# Tuning a nanobody against a Bacillaceae acylphosphatase

On this acylphosphatase from Bacillaceae, the surface in play is an exposed β-strand and the helix beside it, with greasy side chains between them and charged ones around the rim. A nanobody covers it mainly with its CDR3 loop, which pairs with the strand backbone to backbone.

Target: MECWLMKVYGRVQGVGFRYFTQTEALTLNINGWAKNEDDGTVTVYAIGTASSLEAFLTKVETGPPFAKVKKVTVNKQEEWTNPSTFQIR

Starting nanobody: QVQLVESGGGLVQPGGSLRLSCAASGISRNLKNTGWYRQAPGKQRELVARSYEDGDTLYADSVKGRFTISRDNDKSTVYLQMNSLKPEDTAVYYCNIFGRIRGSSILEASWGQGTQVTVSS

Structure prediction before any mutation:
Amino acid sequence: MECWLMKVYGRVQGVGFRYFTQTEALTLNINGWAKNEDDGTVTVYAIGTASSLEAFLTKVETGPPFAKVKKVTVNKQEEWTNPSTFQIR
Amino acid sequence: QVQLVESGGGLVQPGGSLRLSCAASGISRNLKNTGWYRQAPGKQRELVARSYEDGDTLYADSVKGRFTISRDNDKSTVYLQMNSLKPEDTAVYYCNIFGRIRGSSILEASWGQGTQVTVSS
Repeated sequence: MECWLMKVYGRVQGVGFRYFTQTEALTLNINGWAKNEDDGTVTVYAIGTASSLEAFLTKVETGPPFAKVKKVTVNKQEEWTNPSTFQIR
Repeated sequence: QVQLVESGGGLVQPGGSLRLSCAASGISRNLKNTGWYRQAPGKQRELVARSYEDGDTLYADSVKGRFTISRDNDKSTVYLQMNSLKPEDTAVYYCNIFGRIRGSSILEASWGQGTQVTVSS
């Protein structure tokens, strides 16, 4: 189990991105949350197996139909707690 | 700064071949995952091919046997060899690279600007 703190850049707010991310997370057994930030980015806190997180990243990079993801940064967390679900914040 | 530059697109007749290249700067040479995607007008961006860190590959069904993804980690470059091209392959092709930002512990997954491929009679 690993924890990735992801920052998603591009046209990623107001396009259903957080709901898309939640749906993909539930399918892949990823816990965590997604949050719109004031700078126009989306923060995604994701916990799962390494293989599930890599699959999840592929979905996040693609995004829903009207999103235009430019890049995603990933910072692996050394300390984390595992929430029981994936929430939109 | 990480930058990805695609090249090798162009106009080709059906049955022809093209080789796309994607050169990365600012990423460490040990690329993790790489891929090529394409987007036709009015459609969503779709996966064409991926290459994983362990050497596994994945191809869209529509390109299996015709396209080959490869990489040269020493040059931080990803390739797509496209053979037996069809009109439905017409799209903007984007490279995607996931790797470690040089000089840091942070990973980045990012897209190139795209290169146009047009297959027409």

Numbering runs sequentially along each chain, with no antibody scheme. All structures and outcomes here come from computer predictions, not measurements. Each round mutates the incumbent, the best nanobody so far, and is judged against it.

## Round 1: serine 110 to aspartate

Q: Ser110, in CDR3, rests against the target's Lys71. Should aspartate be considered a predicted gain of binding?

A: No, it is a large predicted loss, with no convincing bound pose. An acid beside a lysine sounds attractive, but this spot may need something small and neutral.

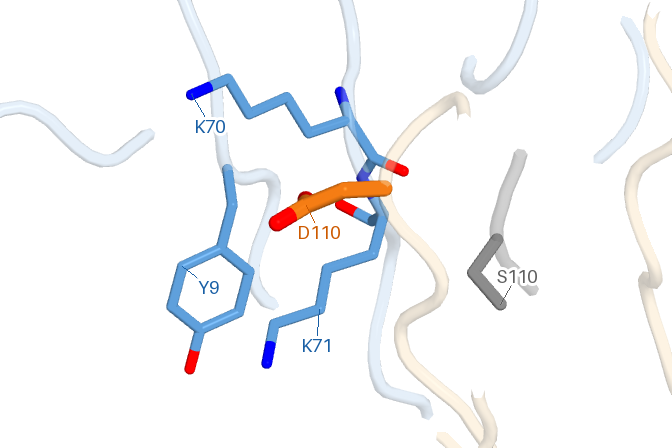
Serine 110 to aspartate, overlaid on the incumbent's pose near Tyr9, Lys70 and Lys71, with the old side chain gray, the new orange and target residues blue. Dashes in these pictures mark polar contacts in a single prediction; the text goes by what most predictions agree on, which may be fewer bonds.

## Round 2: arginine 102 to leucine

Q: Arg102, in CDR3, has no lasting target contact. With leucine, is the nanobody predicted to hold on as well?

A: No, far less well, and the model cannot place it reliably. Contacts don't explain this; the arginine may support the loop's shape.

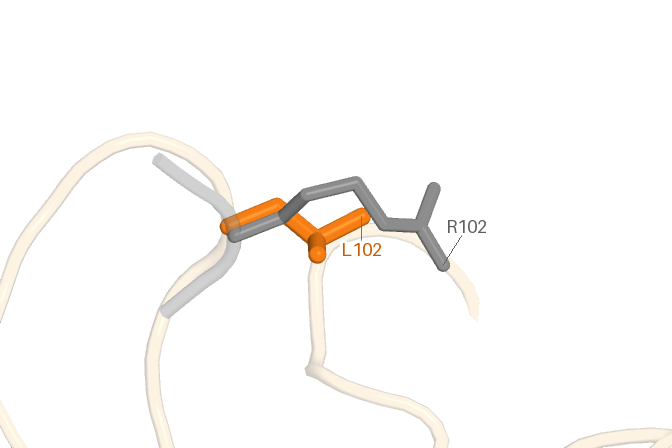
Arginine 102 to leucine, overlaid on the incumbent's pose, with no target residue nearby.

## Round 3: phenylalanine 98 to valine

Q: Phe98, in CDR3, lies against the target's Trp4, Leu57 and Val74. Would valine make a stronger or weaker predicted binder?

A: Much weaker, with no dependable pose. Valine is hydrophobic too, but probably too short to fill the space between helix and strand.

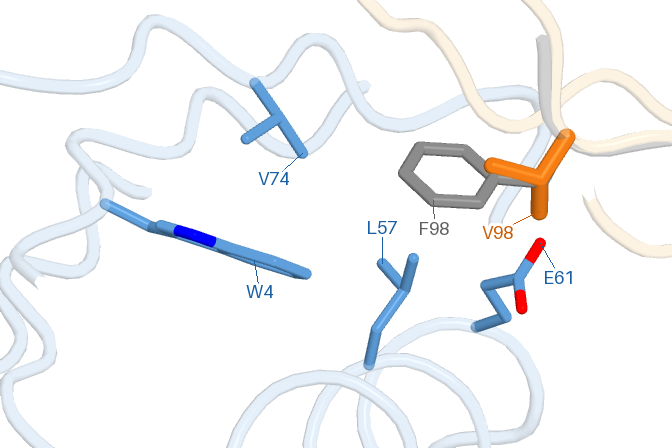
Phenylalanine 98 to valine, overlaid on the incumbent's pose near Trp4, Leu57, Glu61 and Val74.

## Round 4: leucine 31 to phenylalanine, phenylalanine 98 to tyrosine

Q: Leu31, in CDR1, makes no steady target contact, while Phe98 occupies that greasy patch. Would this pair hurt the modelled grip?

A: Yes, badly, and the docking becomes uncertain. Tyrosine's hydroxyl may be unwelcome among hydrophobic neighbors, though either mutation could be responsible.

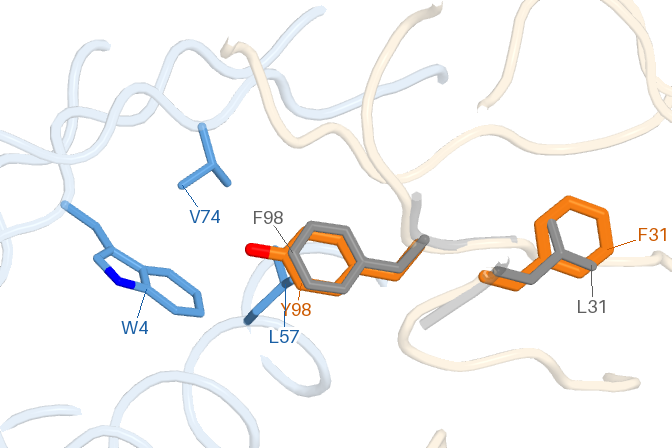
Phenylalanine 98 to tyrosine with leucine 31 to phenylalanine, overlaid on the incumbent's pose near Trp4, Leu57 and Val74.

## Round 5: arginine 29 to lysine, leucine 58 to aspartate

Q: Neither Arg29 in CDR1 nor Leu58 in CDR2 touches the target consistently. Is this pair positive, negative or null for predicted affinity?

A: Positive, and the variant becomes the incumbent. Neither new residue gains a steady contact, so the benefit is unexplained and cannot be assigned to either alone.

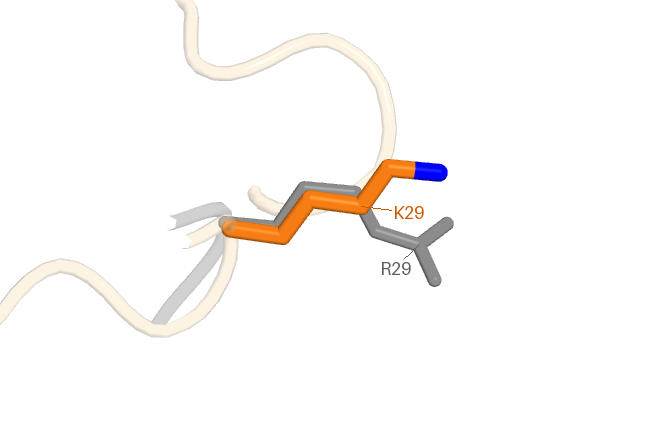
Arginine 29 to lysine, with no target residue nearby.

## Round 6: isoleucine 106 to phenylalanine, leucine 107 to arginine

Q: In CDR3, Ile106 leans on the target's Asn75. Leu107 shares a backbone hydrogen bond with the target's Val74 and touches both it and Lys76. Is this pair a predicted gain or loss?

A: Seemingly a heavy loss, with no settled pose. Arginine brings positive charge toward the target's Lys76 and phenylalanine adds bulk; either might upset the strand pairing.

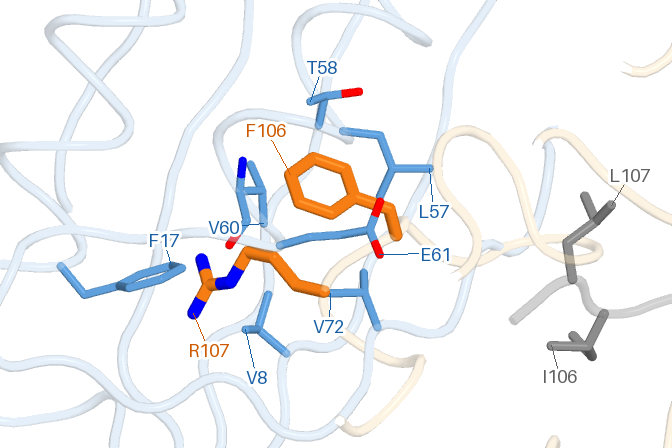
Leucine 107 to arginine and isoleucine 106 to phenylalanine, overlaid on the incumbent's pose, with target residues including Leu57, Glu61 and Val72.

## Round 7: glutamate 108 to leucine

Q: Glu108, in CDR3, lies alongside the target's Lys71. Does leucine count as a gain in computed binding?

A: No, computed binding drops sharply and the pose is doubtful. Leucine could still pack against the lysine's stalk, so the missing negative charge is a likely cause.

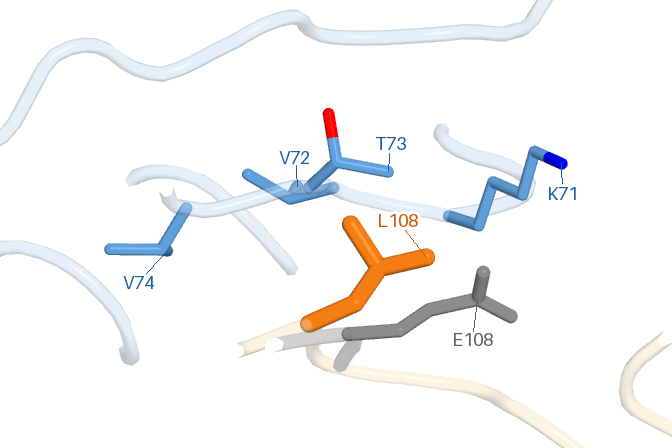
Glutamate 108 to leucine, overlaid on the incumbent's pose beside Lys71 through Val74.

## Round 8: leucine 107 to isoleucine

Q: Leu107 sits against the target's Val74 and Lys76. Is its isomer expected to hold on as well?

A: No, it is expected to hold far less well, with no trustworthy pose. Isoleucine is about as greasy but branches closer to the backbone, suggesting that shape matters here.

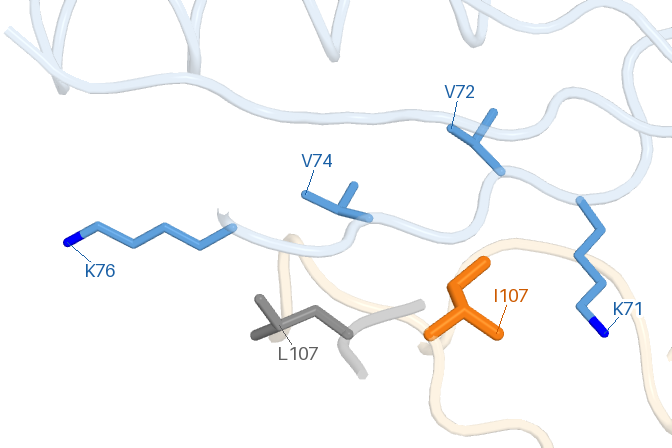
Leucine 107 to isoleucine, near Lys71, Val72, Val74 and Lys76.

## Round 9: arginine 50 to isoleucine, glutamate 108 to tyrosine

Q: Arg50, in CDR2, just grazes the target's Thr58, and Glu108 flanks its Lys71. Is the double mutant a stronger or weaker predicted binder?

A: Far weaker, without a reliable placement. Losing the acid again fits round 7, although the mutation at 50 may contribute.

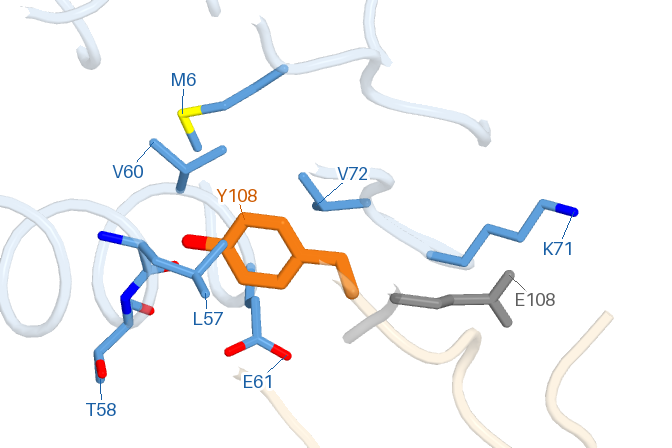
Glutamate 108 to tyrosine, overlaid on the incumbent's pose, with target residues including Leu57, Glu61 and Lys71.

## Round 10: asparagine 96 to aspartate, phenylalanine 98 to tyrosine

Q: Asn96, in CDR3, hydrogen-bonds to the target's Glu61, while Phe98 contacts its Trp4 and Leu57. Would these mutations hurt the predicted grip?

A: Yes, severely; no clear pose emerges. Aspartate replaces a hydrogen-bond donor with a charge that should repel Glu61. Tyrosine also features in round 4's loss, so both are suspects.

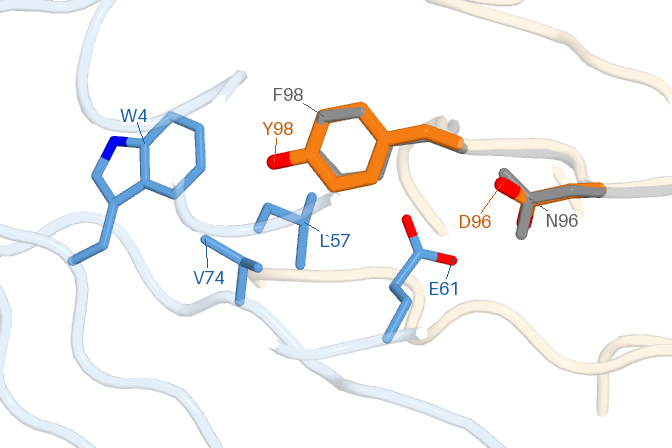
Asparagine 96 to aspartate and phenylalanine 98 to tyrosine, overlaid on the incumbent's pose near Trp4, Leu57, Glu61 and Val74.

## Round 11: asparagine 33 to arginine

Q: Asn33, in CDR1, hydrogen-bonds to Glu54 on the target. How does arginine rate for predicted affinity: positive, negative or null?

A: Positive, and it joins the incumbent. Arg33 trades that bond for a salt bridge with the target's Glu61. Its reach and charge probably suit this acidic part of the helix.

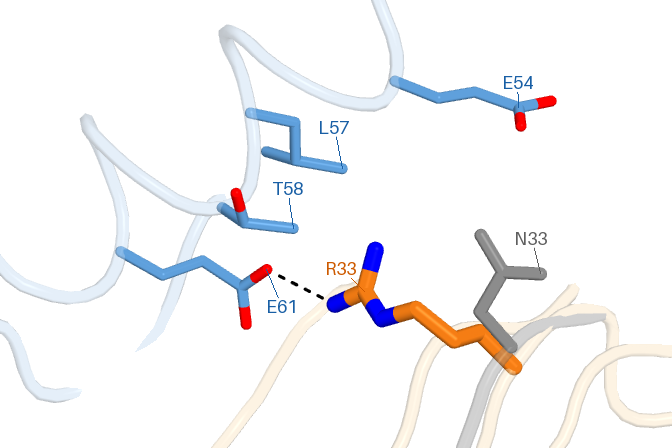
Asparagine 33 to arginine, near Glu54, Leu57, Thr58 and Glu61.

## Round 12: leucine 107 to valine, glutamate 108 to proline

Q: Leu107 still meets the target's Val74 and Lys76, and Glu108 now forms a salt bridge with its Lys71. Is this pair a modelled gain or loss?

A: Seemingly a large loss, with the pose unresolved. Valine branches early, like isoleucine, while proline removes the charge and may distort the paired strand. Either could suffice.

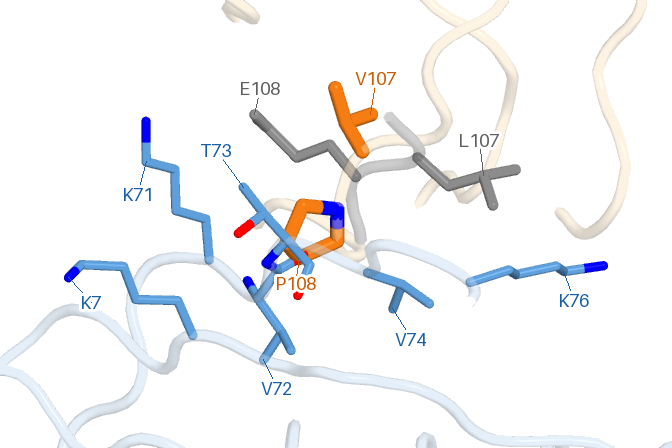
Leucine 107 to valine and glutamate 108 to proline, overlaid on the incumbent's pose near Lys71, Val74 and Lys76.

## Round 13: serine 28 to aspartate

Q: Ser28, in CDR1, has no regular partner on the target. Should aspartate be considered a predicted gain?

A: No, predicted binding is about unchanged, and the incumbent stays. Aspartate finds no partner either, probably leaving its charge too distant to matter.

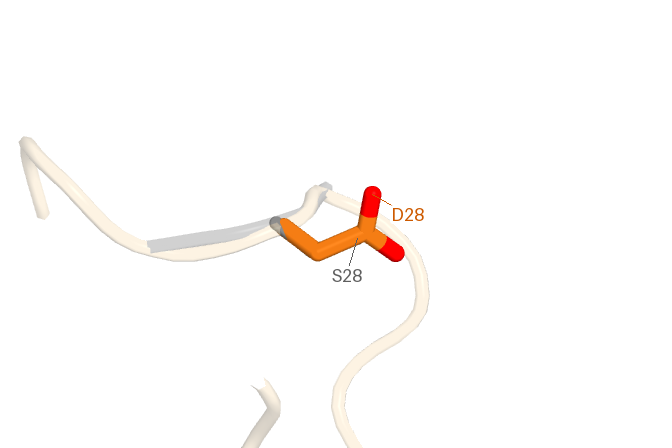
Serine 28 to aspartate, with no target residue nearby.

## Round 14: leucine 31 to methionine

Q: Leu31 makes no sustained target contact. With methionine, does the modelled nanobody hold on as well?

A: Yes, about as well, so the incumbent keeps leucine. Methionine also stays off the target. A flexible side chain of similar size seems tolerated, which doesn't settle phenylalanine's role in round 4.

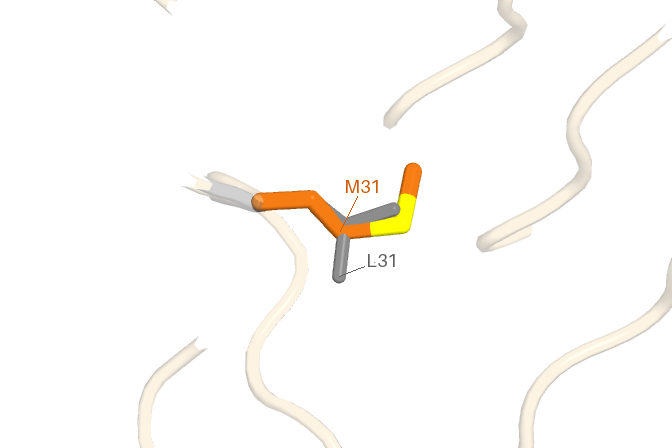
Leucine 31 to methionine, with no target residue nearby.

## Round 15: isoleucine 106 to leucine, leucine 107 to asparagine

Q: Ile106 and Leu107 cover the target's strand from Val74 to Lys76. Would this pair give a stronger or weaker predicted binder?

A: Much weaker, with no credible pose. Asparagine roughly mimics leucine's shape but is polar, so 107 may need greasiness as well as shape. The mutation at 106 could share the blame.

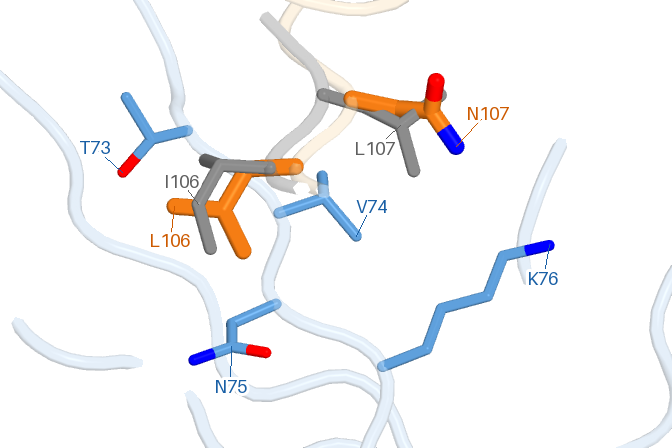
Isoleucine 106 to leucine and leucine 107 to asparagine, overlaid on the incumbent's pose beside Thr73 through Lys76.

## Round 16: aspartate 56 to arginine

Q: Asp56, in CDR2, lacks a stable target contact. Would arginine hurt the predicted grip?

A: No, the predicted grip improves, and this becomes the incumbent. Arg56 makes no steady contact itself, but the nanobody's Arg33 now also packs against the target's Thr58. The charge reversal may act indirectly, perhaps by repositioning Arg33.

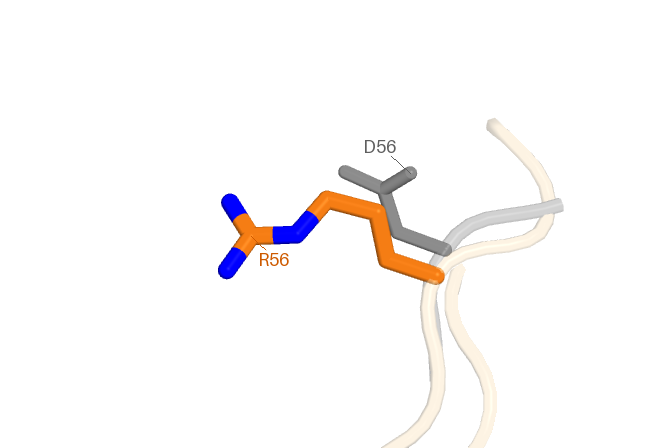
Aspartate 56 to arginine, with no target residue nearby.

## Round 17: arginine 50 to proline, asparagine 96 to serine

Q: Arg50 brushes the target's Thr58, and Asn96 hydrogen-bonds to its Glu61. Is this pair positive, negative or null for computed affinity?

A: Strongly negative, so the incumbent stands. Neither new residue keeps a steady contact. The nanobody also loses Arg33's packing on the target's Thr58, Glu108's salt bridge to Lys71 and Trp111's hydrogen bond to the Glu61 backbone. Phe98 gains contact with the target's Trp4, and Trp111 with its Val69, which does not compensate. Serine may be too short to reach Glu61, or proline may distort the framework around CDR2.

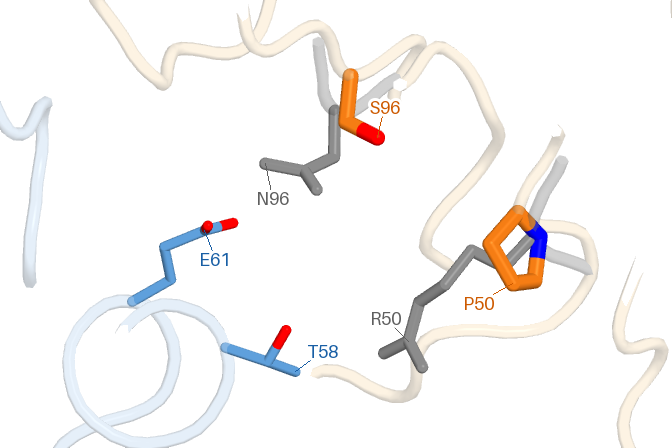
Asparagine 96 to serine and arginine 50 to proline, near Thr58 and Glu61.

## What the predictions favor

The best design comes from round 16, with a confidently modelled interface and far better predicted binding than the start. It carries arginine 29 to lysine, asparagine 33 to arginine, aspartate 56 to arginine and leucine 58 to aspartate.

Final nanobody: QVQLVESGGGLVQPGGSLRLSCAASGISKNLKRTGWYRQAPGKQRELVARSYEDGRTDYADSVKGRFTISRDNDKSTVYLQMNSLKPEDTAVYYCNIFGRIRGSSILEASWGQGTQVTVSS

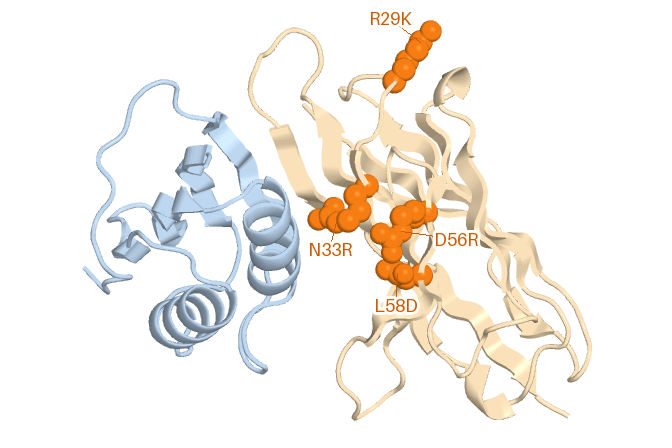
The final complex, with the target pale blue, the nanobody pale orange and the mutated side chains as orange spheres.

Along the target's strand, the predictions favor leaving CDR3 intact. The nanobody's Leu107, Ala109 and framework Trp111 make backbone hydrogen bonds with the target's Val74, Val72 and Lys70, respectively. Position 107 appears to need leucine's shape and greasiness, 108 an acid for the target's Lys71, and 110 a small neutral side chain. Phenylalanine at 98 suits the hydrophobic patch at the target's Leu57 and Val74. At the edges, Ile106 meets the target's Asn75 and framework Gln44 its Pro65.

On the helix, the target's Glu61 is the hub. The predictions favor a long positive side chain at nanobody position 33 and a hydrogen-bond donor like asparagine at 96, with Ala109 and Trp111 packed against the same glutamate.

They argue against shrinking Phe98, replacing Leu107 even conservatively, removing the charge at 108, adding an acid at 110, or swapping Arg102 for leucine despite its lack of contacts. Mutations at 50, 96 and 106, and tyrosine at 98, fare badly too, but only ever appear in pairs. Every predicted improvement comes from CDR1 or CDR2, around an unchanged CDR3.